# Reshaping a minibinder against ResA

A loop tryptophan, next to the active-site cysteines of the thiol-disulfide oxidoreductase ResA, marked the site where a 63-residue minibinder was modelled.

Target sequence: MRNNLASAMFAVSMWQRIGAVLAVAWLAASPAWGAAPGAPAPPFALADDAGTTVSLAALRGRVVYVDFWASWCTPCRLSFPWMGEMQRKYGAQGFTVVAVNVDKRKEDAARFLALTPGAFTIVYDPSGAVPAAYDVKGMPTSYLVDRRGTIVSVDTGFRDDAKAGLEARIRAVVEAR

Starting binder: MVTIEEFFEMSLEEQKKYAARWEEKKKGGRRGLSREEDSQLQEYWFWYRLRLRREAKEAARRR

Every binding outcome here was inferred from computed structures; nothing was measured.

The binder's third helix surrounded that tryptophan, ResA's Trp72, with Gln42, Glu43, Phe46 and Trp47. The last two, with binder Leu50, also covered a nonpolar patch including target Val102, Pro131, Val136 and Met139. ResA's Lys104 and Arg105 formed a positively charged rim. Each round mutated the working design, the best so far.

## Round 1: Gln42Val

Gln42Val brought a large predicted loss and was discarded. The glutamine, on helix 3, had rested against target Trp72, whereas the mutant could not be placed reliably on ResA. Short, branched valine may have suited neither the helix nor this contact.

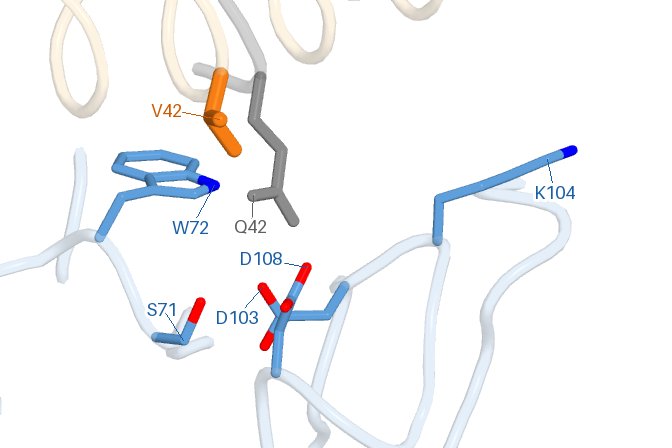
Gln42Val, with the old side chain gray, the new one orange, and target residues including Trp72 and Asp108 blue. Here and below, any dashes link polar atoms that lie close in one sampled model; the text counts only contacts that most of the models share.

## Round 2: Arg53Tyr

Arg53Tyr ranked better and became the working design. Farther along helix 3, tyrosine kept arginine's packing against target Ala129 and Ala132, but lost the Gly128 contact and a hydrogen bond to Ser127's backbone. Binder Gln42 also left Trp72. A flat ring plausibly covered the small, nonpolar alanines better than a flexible, charged chain.

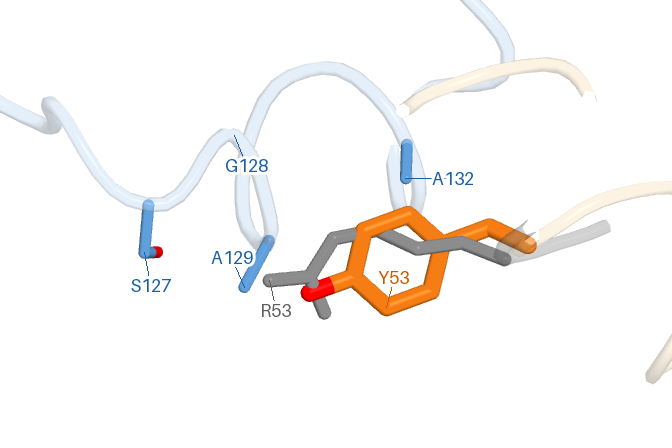
Arg53Tyr with target Ser127, Gly128, Ala129 and Ala132.

## Round 3: Asp38Lys

Asp38Lys reduced predicted binding and was dropped. The helix 3 aspartate had formed a salt bridge with target Arg105, despite lying near Asp108; lysine found no lasting partner. Losing that bridge apparently outweighed binder Gln42's added contacts with target Trp72 and Asp108.

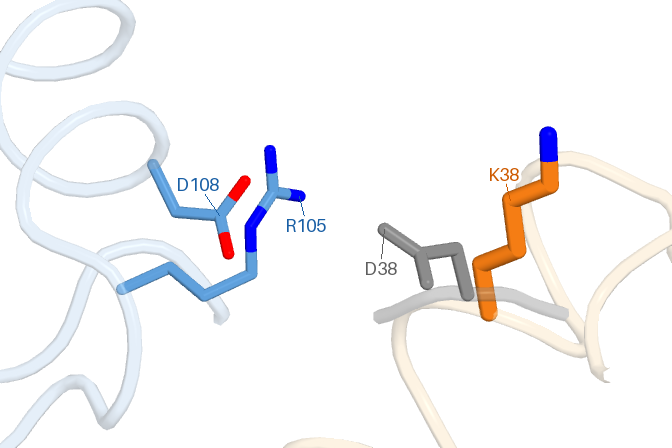
Asp38Lys with target Arg105 and Asp108.

## Round 4: Arg49His

Arg49His ranked worse, so arginine stayed. The mutation removed a helix 3 positive charge near target Lys104, which might have been expected to help. However, histidine made no consistent contact and the binder shifted, bringing its Trp45 against Lys104 and its Trp47 against target Met139. These contacts did not explain the loss.

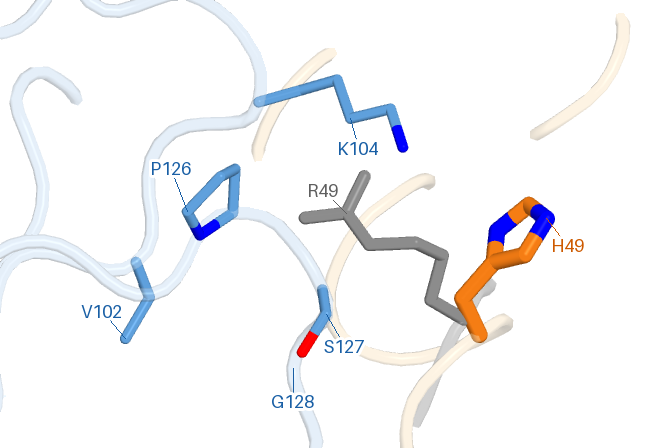
Arg49His with target Val102, Lys104, Pro126 and Ser127.

## Round 5: Ser39Asp

Ser39Asp gave a predicted gain and was kept. Serine, on helix 3, had only grazed target Trp72, while aspartate settled against it. Binder Tyr53 also gained a hydrogen bond to the backbone of target Ser127. The slightly larger side chain may have seated the helix more snugly.

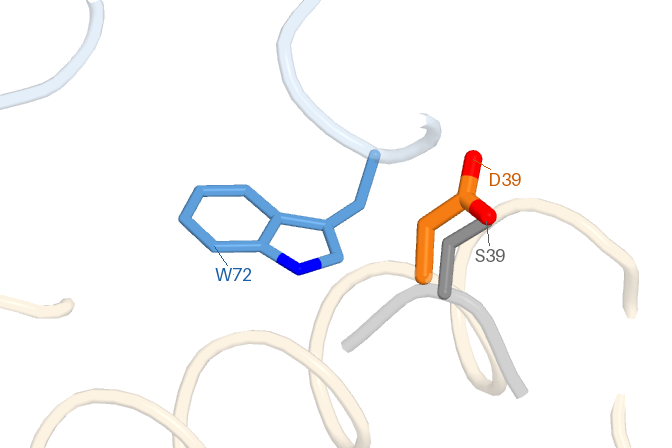
Ser39Asp with target Trp72.

## Round 6: Trp22Phe

With Trp22Phe, predicted binding was reduced, and the mutation was set aside. The helix 2 tryptophan had not consistently touched ResA, whereas phenylalanine lay against target Lys104 and Arg105. Binder Trp45 and Arg49 gained contacts too. The cause of the loss was unclear, a reminder that added contacts need not improve a design.

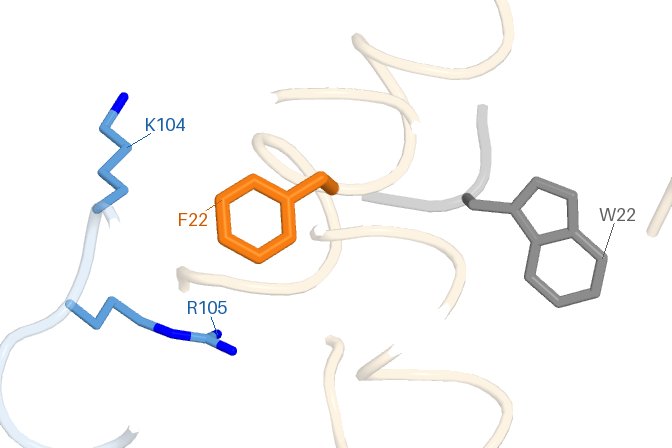
Trp22Phe with target Lys104 and Arg105, the old binder overlaid on the new pose.

## Round 7: Arg54Ala

Arg54Ala left predicted binding unchanged and was not adopted. It removed a salt bridge from helix 3 to target Asp135. That pairing seemingly contributed little, as is common when water competes for both charges.

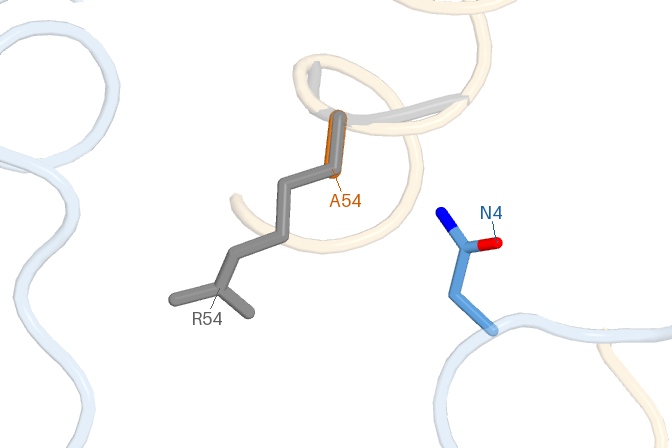
Arg54Ala with target Asn4, the old binder overlaid on the new pose.

## Round 8: Trp22Phe/Lys25Ala/Lys26Asp

Together, Trp22Phe/Lys25Ala/Lys26Asp improved predicted binding, and all three helix 2 mutations were carried forward. Lys26 had sat near the like charge of target Arg105; Asp26 instead formed salt bridges with both Lys104 and Arg105. Binder Phe22 leaned on Lys104, while position 25 stayed out of contact.

The binder shifted, pairing its Glu23 with target Lys104 and its Arg30 with target Asp108, while its Asp38 lost the Arg105 bridge. Charge reversal was a plausible driver, since Trp22Phe alone had ranked worse, but Lys26Asp was never tested separately.

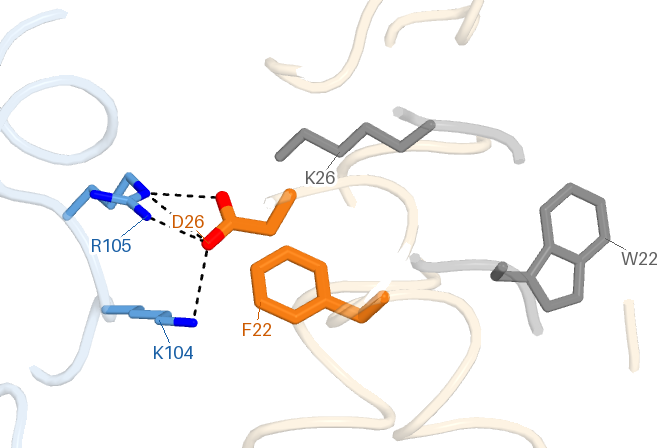
Lys26Asp and Trp22Phe with target Lys104 and Arg105, the old binder overlaid on the new pose.

## Round 9: Trp45Ser

Trp45Ser produced a predicted loss and was rejected. The helix 3 tryptophan had lain against target Lys104, a contact serine did not maintain. Binder Asp26 also lost its bridge to Lys104, and binder Arg49 its hydrogen bond to target Ser127. The broad ring had probably supported the lysine's hydrocarbon stem.

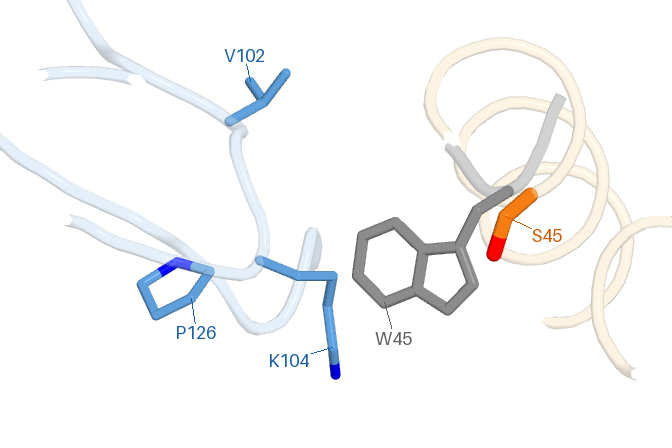
Trp45Ser with target Val102, Lys104 and Pro126.

## Round 10: Trp45Glu

Trp45Glu ranked about level with the working design, which kept tryptophan. Glutamate replaced packing against target Lys104 with a salt bridge. Binder Asp26 again lost its own bridge there, but binder Arg49 gained hydrogen bonds to the backbones of target Val102 and Pro126. Engaging either the lysine's stem or its charge apparently sufficed.

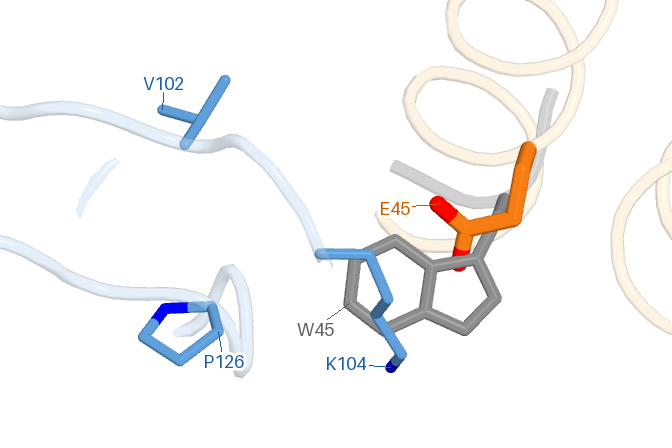
Trp45Glu with target Val102, Lys104 and Pro126.

## Round 11: Arg62Asn

Predicted binding was unchanged by Arg62Asn, which was not kept. Neither side chain, near the end of helix 3, held a contact with ResA.

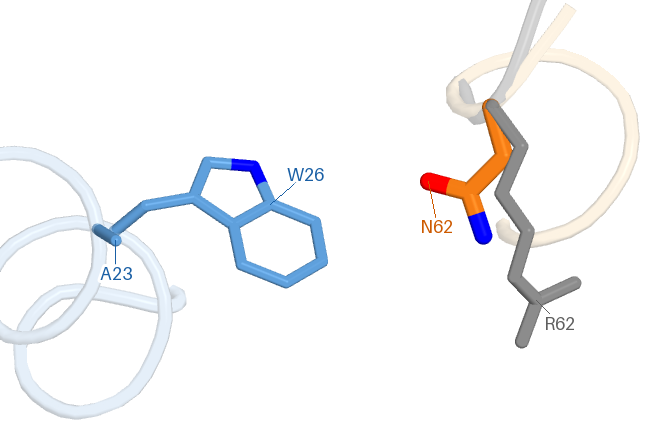
Arg62Asn with target Ala23 and Trp26.

## Round 12: Arg61Ser

Arg61Ser made no appreciable difference to the ranking and was passed over. This neighbouring position was also outside the interface before and after. Binder Glu23 lost its bridge to target Lys104, suggesting that pairing was dispensable.

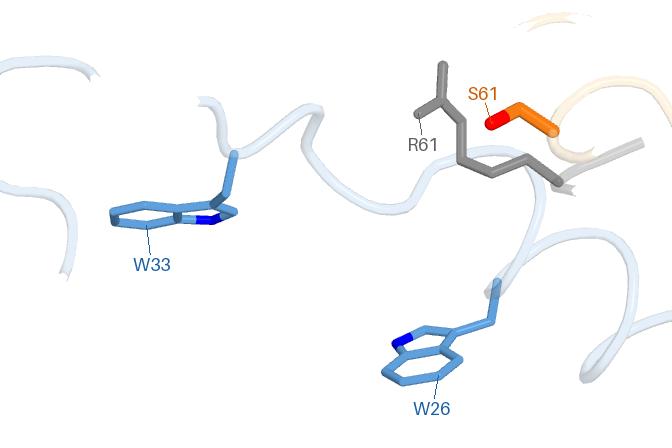
Arg61Ser with target Trp26 and Trp33.

## Round 13: Glu43Tyr

Glu43Tyr sharply reduced predicted binding and was discarded. Both side chains reached from helix 3 to pack against target Trp72, so the contacts left the drop unexplained. Tyrosine's bulk or the missing negative charge might have been responsible.

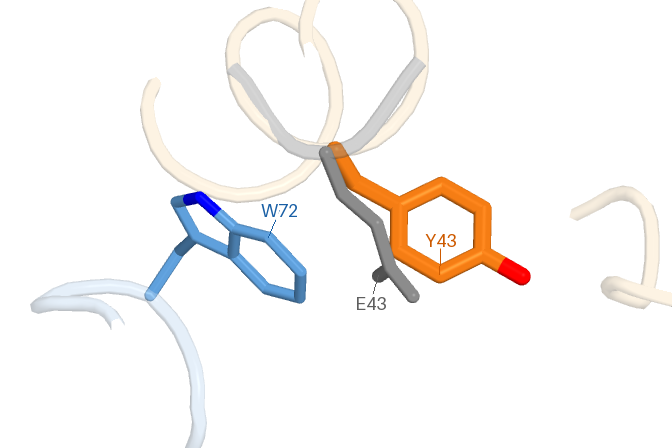
Glu43Tyr with target Trp72.

## Round 14: Gln42Ser/Trp45Asn/Glu58Lys

The helix 3 combination Gln42Ser/Trp45Asn/Glu58Lys ranked worse and was dropped. Ser42 still met target Trp72, but Asn45 merely brushed target Lys104, and position 58 remained without a partner. Binder Glu23 and Asp26 both lost their bridges to Lys104. A looser hold on that lysine would fit round 9, although no single mutation could be blamed.

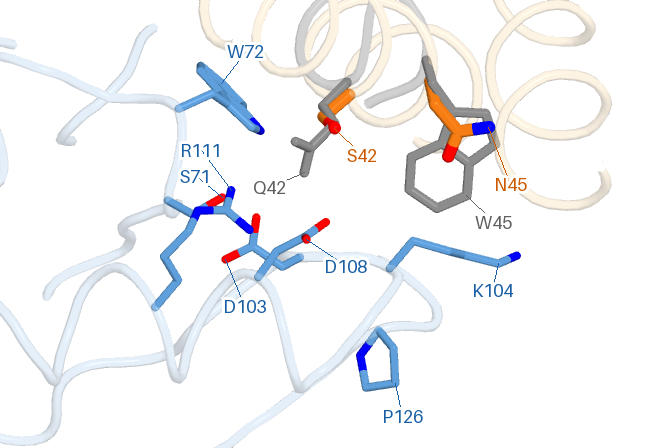
Gln42Ser and Trp45Asn with target residues including Trp72, Lys104 and Asp108.

## Round 15: Glu58Lys

On its own, Glu58Lys left predicted binding essentially unchanged and was not retained. Neither residue engaged ResA, though binder Asp26 stopped packing against target Arg105. This pointed to positions 42 and 45, separately or together, as the likelier source of the previous loss.

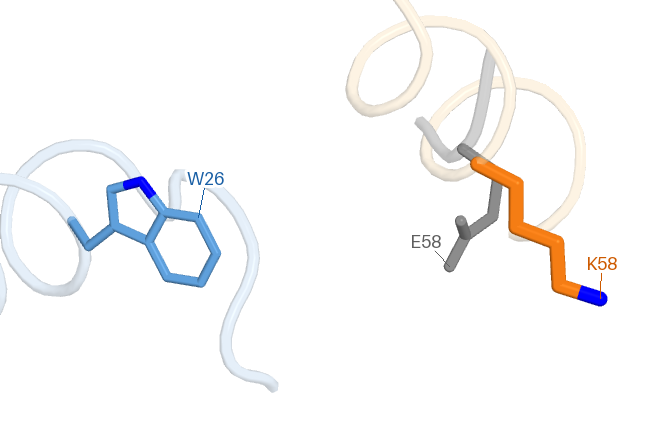
Glu58Lys with target Trp26.

## Round 16: Arg61Lys

Arg61Lys yielded neither a predicted gain nor a loss, so arginine remained. Like arginine and serine, lysine made no sustained target contact at this end of helix 3.

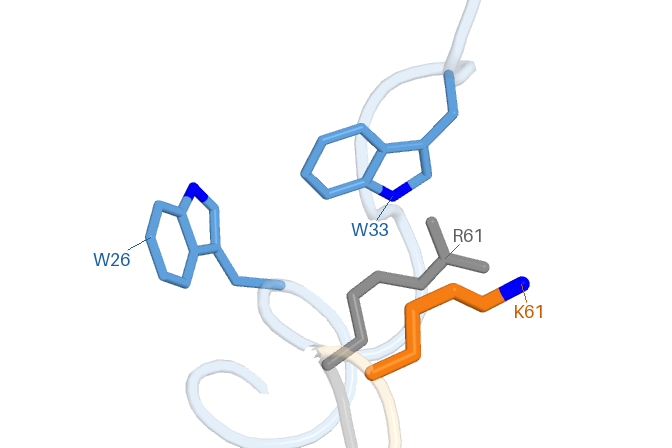
Arg61Lys with target Trp26 and Trp33.

## The resulting design

The best design emerged from round 8 and carried Trp22Phe/Lys25Ala/Lys26Asp/Ser39Asp/Arg53Tyr. It ranked far better than the start, with a confidently predicted interface.

Final binder: MVTIEEFFEMSLEEQKKYAARFEEADKGGRRGLSREEDDQLQEYWFWYRLRLYREAKEAARRR

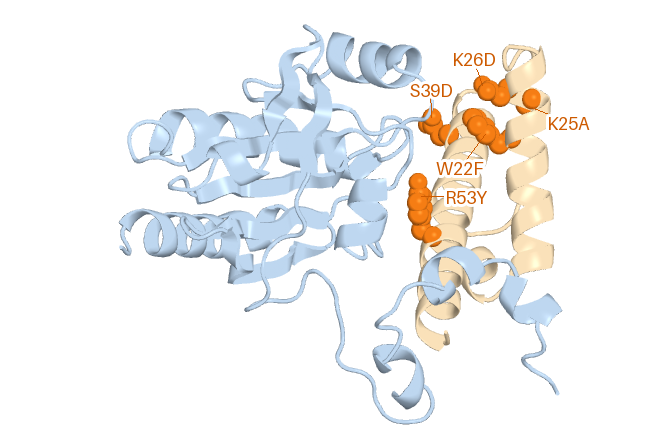
The final complex, with ResA pale blue, the binder pale orange, and side chains that differ from the start as orange spheres.

## What the predictions favored against ResA

The modelled interface rested on the binder's large nonpolar Phe46, Trp47 and Leu50, covering target Trp72 and the adjoining patch, though these positions were never varied. Around Trp72, the predictions favored binder Asp39, Gln42 and Glu43. Over target Ala129 and Ala132, they preferred tyrosine to arginine at position 53.

Facing ResA's Lys104 and Arg105, they favored an acidic residue at binder position 26, introduced alongside Phe22 and Ala25. Position 45 did best with a side chain able to engage Lys104, whether tryptophan or glutamate. Binder positions 54, 58, 61 and 62 tolerated the substitutions tried.

The predictions argued most strongly against valine at binder position 42 and tyrosine at 43. They also disfavored lysine at 38, serine at 45, histidine at 49, and Phe22 without its accompanying mutations.